Q: What is the target?

A: It is a helix-turn-helix domain-containing protein from Pasteurellaceae, possibly just one domain of it. The binder is a nanobody, and both chains are numbered sequentially. All structures and changes in binding here are computed, not measured.

Q: The target sequence is: MTTQSETIQTIEQAQSVQPYQKKLINIEEVKAITGFSTTTIYKLMNKGEFPKAKKCGRSTRWRLADIESYIAS

The starting nanobody is: EVQLVESGGGLVQPGGSLRLSCAASGFTFYIYFMSWVRQAPGKGLEWVSYISGYLGTANYADSVKGRFTISRDNSKNTLYLQMNSLRAEDTASYYCARLIPGRREYSVWGQGTLVTVSS

Modelled complex:
Amino acid sequence: MTTQSETIQTIEQAQSVQPYQKKLINIEEVKAITGFSTTTIYKLMNKGEFPKAKKCGRSTRWRLADIESYIAS
Amino acid sequence: EVQLVESGGGLVQPGGSLRLSCAASGFTFYIYFMSWVRQAPGKGLEWVSYISGYLGTANYADSVKGRFTISRDNSKNTLYLQMNSLRAEDTASYYCARLIPGRREYSVWGQGTLVTVSS
């Protein structure tokens, strides 16, 4: 579909720039950038001392911005 | 293969400026904190600055605040250090390093680039 409809969608996508806070990462990426084990991450979450995860169906994800703010704070 | 390659070092007069670059490859650059660390001749390692991967949040050692600016271009997998108002005490080998904050360690190091500040 290389019609006007695709052109309009492309323009709308370019105008709908998402903020960095919406990048989601998985547990393996969280472990890689924090250096924490899975066990440590969940212990800290249970204590309210780590950014809360989001459930995306059966997947568990974190906002990358939240992890970075946690590390930098 | 994970690699960090620094460039841009050289001889500069006091008060001058240099911009260091660090080309990264072999890993997902934008998720990692990156750091600059320097070593003056005959001295130990001194942390200079770090920057977060995605948000670009930066922090600096007191000795370089207001003179040095860390930045990154994630589209080019490149880390930068803009050094202004250079002083003789900034003379050092400058290393790019991948920071793992939870372990307070650097998991990958570059080879270093020498900066000499001398009249």
């Amino acid at each position: 579909m290389t019609t006007q409809s695709e052109t309009i969608q492309t323009i709308e996508q370019a105008q709908s720039v998402q903020p960095y806070q919406k990048k989601l990462i998985n547990i393996e990426e969280v472990k890689a950038i924090t250096g924490f084990s899975t066990t440590t991450i969940y212990k800290l979450m249970n204590k309210g001392e780590f950014p809360k995860a989001k459930k995306c169906g059966r997947s568990t994800r974190w906002r990358l911005a939240d992890i970075e703010s946690y590390i930098a704070s | 293969e994970v690699q960090l390659v620094e460039s841009g070092g050289g001889l500069v007069q006091p008060g001058g400026s240099l911009r260091l670059s660090c080309a990264a490859s072999g890993f997902t650059f934008y998720i990692y904190f990156m750091s600059w660390v320097r070593q003056a001749p005959g001295k130990g390692l001194e942390w200079v600055s770090y920057i977060s991967g995605y948000l670009g949040t930066a922090n600096y050692a007191d000795s370089v605040k207001g003179r040095f600016t860390i930045s990154r271009d994630n589209s080019k997998n490149t880390l930068y250090l803009q050094m202004n108002s250079l002083r003789a005490e900034d003379t050092a080998s400058y290393y790019c390093a991948r920071l793992i904050p939870g372990r307070r360690e650097y998991s990958v190091w570059g080879q270093g680039t020498l900066v000499t500040v001398s009249s």

Where is the site?

A: It is mostly helical, including target residues Tyr20, Gln21, Glu29, Ala32 to Thr34, Leu64, Ala65 and Glu68 to Ala72. Loops contribute Lys23, Ile25, Gly35 and Phe36.

Q: What does Tyr54→Leu do in the binder's CDR2?

A: Predicted binding is about the same. The starting design has no reliable placement on the target. Leu54 is modelled against target Leu64 and Ala65, with a backbone hydrogen bond to Glu68, but this brings no clear gain, so the start remains the current lead.

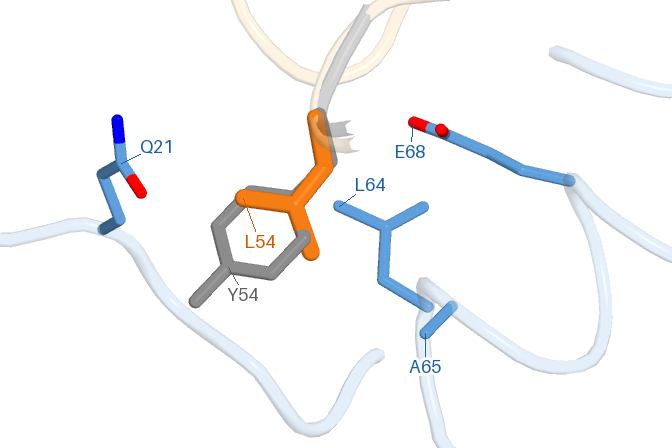
Tyr54→Leu near target Gln21, Leu64, Ala65 and Glu68, with the old side chain gray, the new one orange and target residues blue. Only one of the repeated predictions is pictured each time, with dashes for its possible hydrogen bonds; only those that persist from model to model count as bonds in the text.

Q: And Arg103→Ala in CDR3?

A: Expected affinity is essentially unchanged. Neither version docks convincingly, so there are no contacts to interpret, and Arg103 stays.

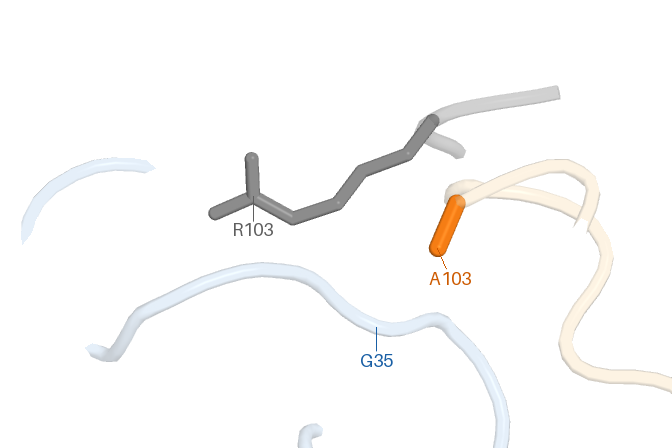
Arg103→Ala near target Gly35.

Q: What about Tyr30→Trp in CDR1?

A: It is expected to make little difference. The placement remains uncertain with the larger ring, and Tyr30 stays.

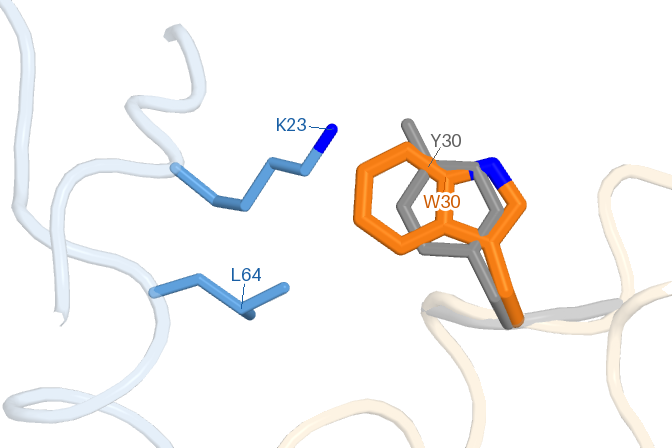
Tyr30→Trp near target Lys23 and Leu64.

Q: How does Tyr54→Val fare?

A: Predicted binding is stronger, and this variant becomes the current lead. The nanobody now has a defined placement, with Val54 against target Tyr20, Gln21, Leu64, Ala65 and Glu68, and its backbone hydrogen-bonded to Glu68. Since leucine gave no such gain, valine's compact, branched shape may matter more than hydrophobicity alone.

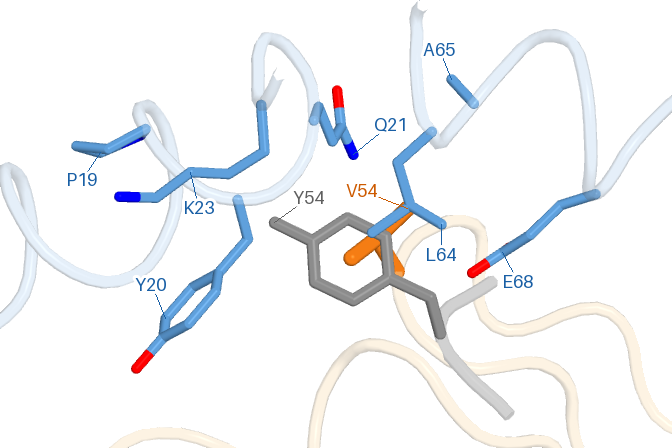
Tyr54→Val among target Tyr20, Gln21, Leu64, Ala65 and Glu68.

Q: What happens with Tyr32→Val in CDR1?

A: It is predicted to bind much more weakly. Tyr32 lies against target Ala32 and Ile33, whereas the valine variant has no dependable placement. Valine is probably too short to cover that nonpolar patch.

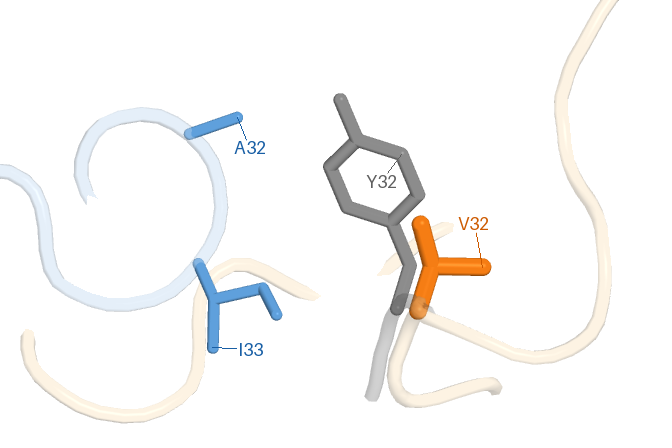
Tyr32→Val beside target Ala32 and Ile33.

Q: And Phe33→Trp + Gly102→Leu, in CDR1 and CDR3?

A: The pair is expected to enhance affinity greatly, and both edits enter the current lead. Trp33 keeps phenylalanine's contacts with target Glu68 and Ile71 and adds Ala72. Gly102 only grazed target Thr34, while Leu102 nestles against Thr34, Phe36 and Ile71. Elsewhere, Val54 gains a backbone hydrogen bond to target Gln21, Ile31 leaves target Leu64, and Arg103 loses its hydrogen bond to the backbone of target Gly35. Burying more nonpolar surface plausibly explains the gain, though neither edit can take sole credit.

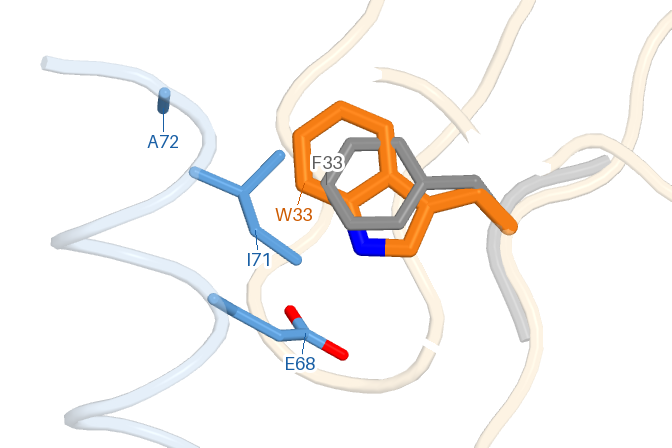
Phe33→Trp beside target Glu68, Ile71 and Ala72.

Q: What does Ile100→Ala do in CDR3?

A: It is predicted to weaken binding sharply. Ile100 only brushes target Ala32 through Gly35; Ala100 makes no persistent contact, and the nanobody shifts. Such light contacts hardly explain the loss, so isoleucine may also support the loop's shape.

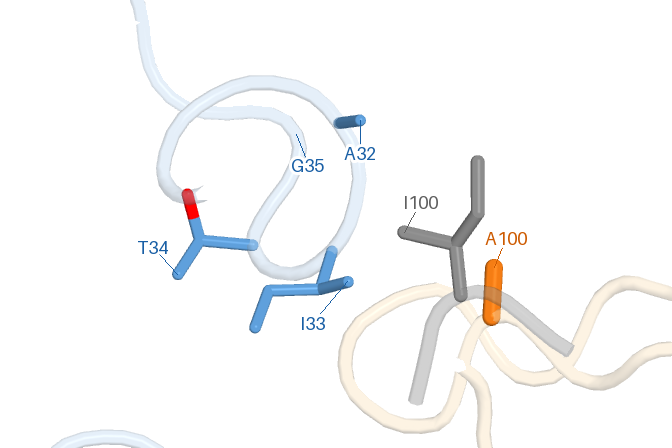
Ile100→Ala near target Ala32, Ile33, Thr34 and Gly35.

Q: How about Gly53→Tyr in CDR2?

A: Predicted binding is far weaker. The Gly53 backbone hydrogen-bonds to target Glu68, but Tyr53 instead meets target Tyr20, with the nanobody docked differently. The original arrangement probably has no room for a ring.

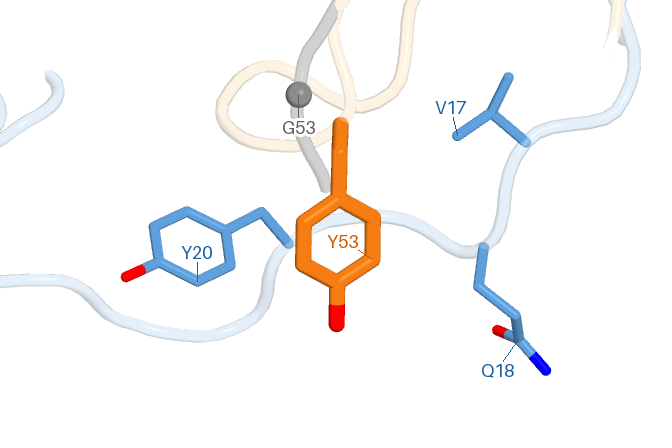
Gly53→Tyr near target Val17, Gln18 and Tyr20.

Q: And Leu102→Gln?

A: This is expected to hurt badly. Leucine's contacts with target Thr34, Phe36 and Ile71 give way to an uncertain placement. Glutamine is similar in size, so its polar amide is the likely mismatch with this largely hydrophobic patch.

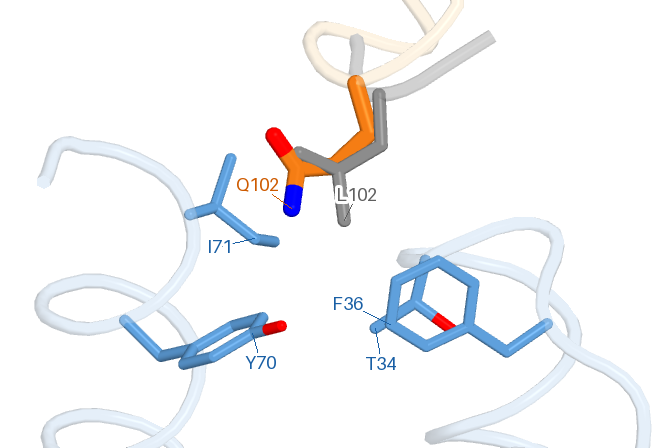
Leu102→Gln among target Thr34, Phe36, Tyr70 and Ile71.

Q: What comes of Trp33→Arg + Leu102→Gly?

A: The variant is predicted to bind far more weakly. It cannot be placed reliably, having given up both side chains that flank target Ile71. Arginine could in principle pair with target Glu68, but nothing suggests that this compensates. The two edits' effects cannot be separated.

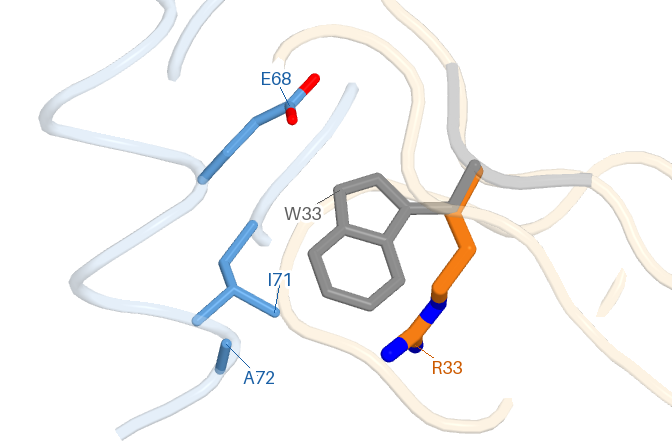
Trp33→Arg beside target Glu68, Ile71 and Ala72.

Q: And Val54→Pro + Leu102→Ala?

A: Together they are expected to reduce affinity severely, and no trustworthy placement remains. Val54 touches target Tyr20, Gln21 and Leu64, with backbone hydrogen bonds to Gln21 and Glu68; proline has no backbone NH to donate and may distort the loop. Alanine would also reach less of the patch around target Phe36. Either edit or both could be responsible.

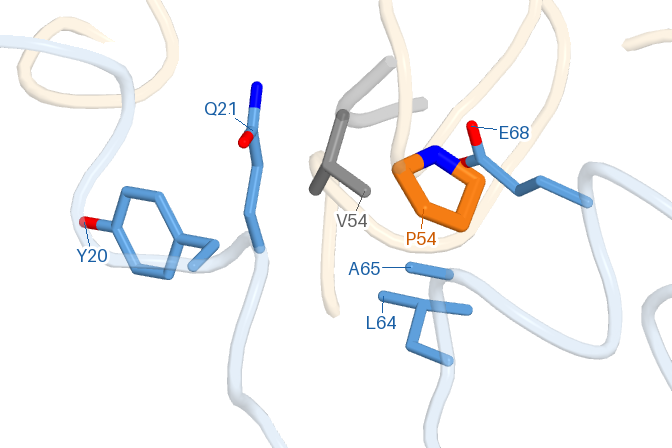
Val54→Pro among target Tyr20, Gln21, Leu64, Ala65 and Glu68.

Q: What does Gly53→Arg do?

A: It is predicted to weaken binding greatly. Glycine's backbone hydrogen-bonds to target Glu68, yet arginine, despite its complementary charge, leaves the docking unresolved. As with tyrosine, bulk is the likely problem.

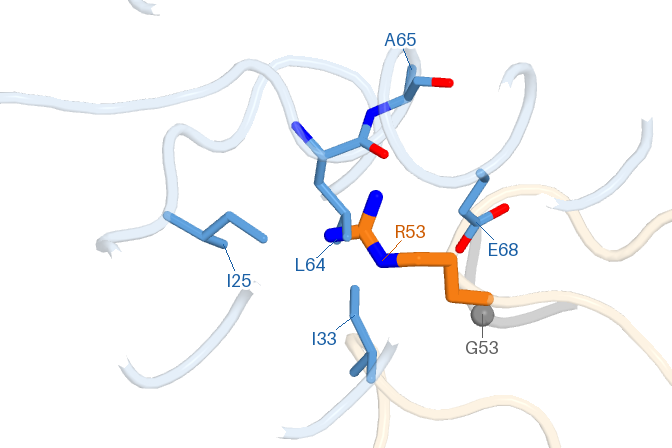
Gly53→Arg near target Ile25, Ile33, Leu64, Ala65 and Glu68.

Q: How does Ile31→Leu + Leu102→Phe fare?

A: Predicted binding is weaker. In CDR1, Leu31 keeps target Glu29 but trades Ile33 for Leu64. Phe102 retains target Phe36 and loses Thr34 and Ile71, while Arg103 regains its hydrogen bond to target Gly35. The lost nonpolar contacts may outweigh the new ones.

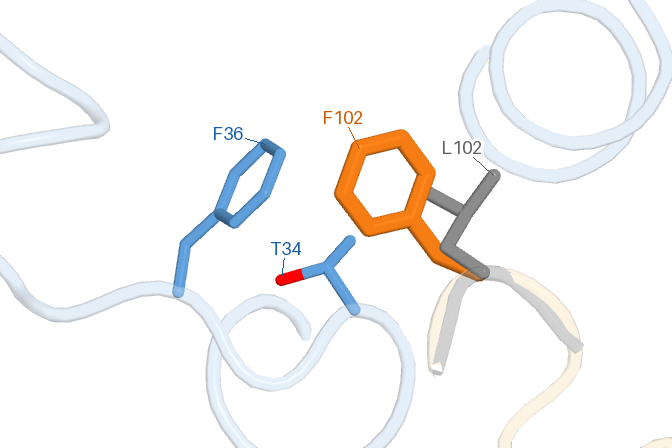
Leu102→Phe, in the double variant, beside target Thr34 and Phe36.

Q: And Leu102→Phe alone?

A: It is expected to reduce affinity greatly. Here Phe102 keeps target Thr34, Phe36 and Ile71 and adds Tyr70, and Arg103 again bonds to Gly35, so the contacts do not explain the loss. The rigid ring may fit less comfortably than leucine. The milder loss in the double variant suggests that Leu31 partly offsets it.

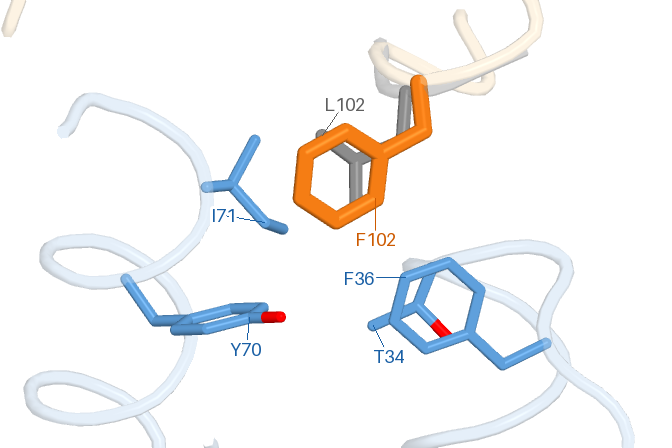
Leu102→Phe among target Thr34, Phe36, Tyr70 and Ile71.

Q: What about Tyr106→Phe in CDR3?

A: This is expected to help, and the variant becomes the current lead. Neither ring touches the target consistently, so removing the hydroxyl may act indirectly, through the loop's conformation. Arg103 recovers its hydrogen bond to the backbone of target Gly35, but that also appears in both Phe102 variants, so it is no guarantee of a gain.

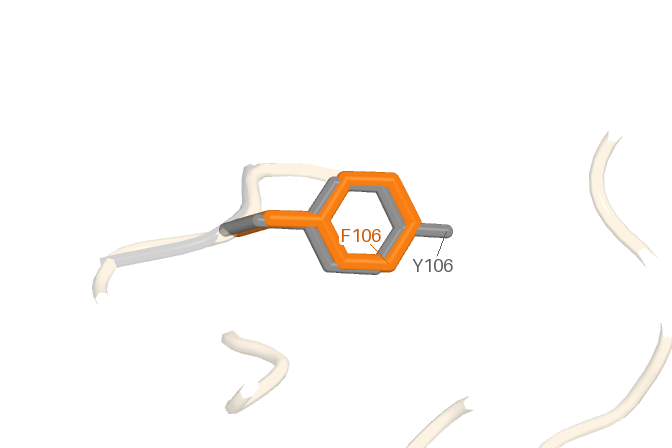
Tyr106→Phe, with no target residue close enough to be drawn.

Q: And Tyr30→Thr?

A: Predicted binding is much weaker. Tyr30 rests against target Tyr20, Lys23 and Leu64, while Thr30 only skims the latter two. A broad ring seems needed to span them. The earlier neutral tryptophan result says little here, because that design had no settled placement.

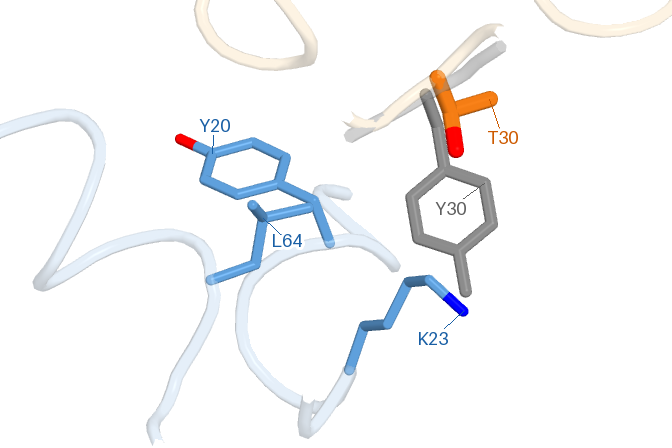
Tyr30→Thr near target Tyr20, Lys23 and Leu64.

Q: Which design is best overall?

A: The one carrying Phe33→Trp + Tyr54→Val + Gly102→Leu + Tyr106→Phe. It is predicted to bind far more tightly than the start, with a confidently modelled interface.

Its sequence is: EVQLVESGGGLVQPGGSLRLSCAASGFTFYIYWMSWVRQAPGKGLEWVSYISGVLGTANYADSVKGRFTISRDNSKNTLYLQMNSLRAEDTASYYCARLIPLRREFSVWGQGTLVTVSS

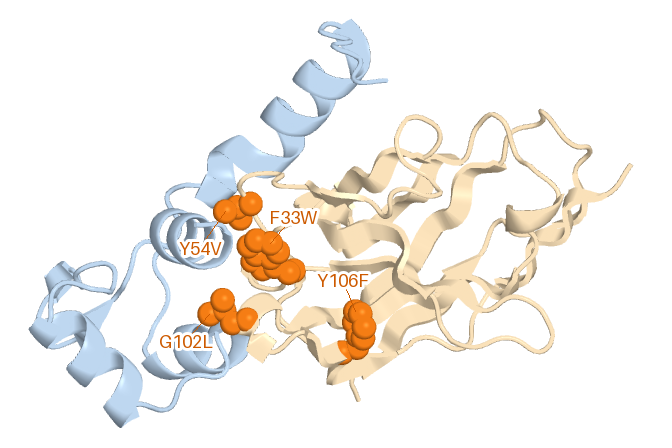
The final complex, with the target pale blue, the binder pale orange and side chains that differ from the start as orange spheres.

Q: What does this target want from a binder?

A: The predictions favor well-fitted nonpolar side chains around a set of hydrogen bonds to target Glu68. In CDR1, they favor aromatic rings: Tyr30 across target Tyr20, Lys23 and Leu64, Tyr32 on target Ala32 and Ile33, and Trp33, introduced together with Leu102, on target Glu68, Ile71 and Ala72.

In CDR2, they favor glycine at 53 and compact valine at 54. Ser52 and the backbones of Gly53, Val54 and Leu55 all hydrogen-bond to target Glu68.

In CDR3, they favor leucine at 102 against target Thr34, Phe36 and Ile71, with Pro101 also on Ile71 and Arg103 bonding to target Gly35. Ile100 and Phe106 are preferred too, despite little or no direct contact.

They argue against shrinking binder positions 30, 32 or 100, adding bulk at 53, and putting a polar amide or an aromatic ring at 102. Arginine at 33 and proline at 54 are also suspect, though each appears only alongside a smaller residue at 102.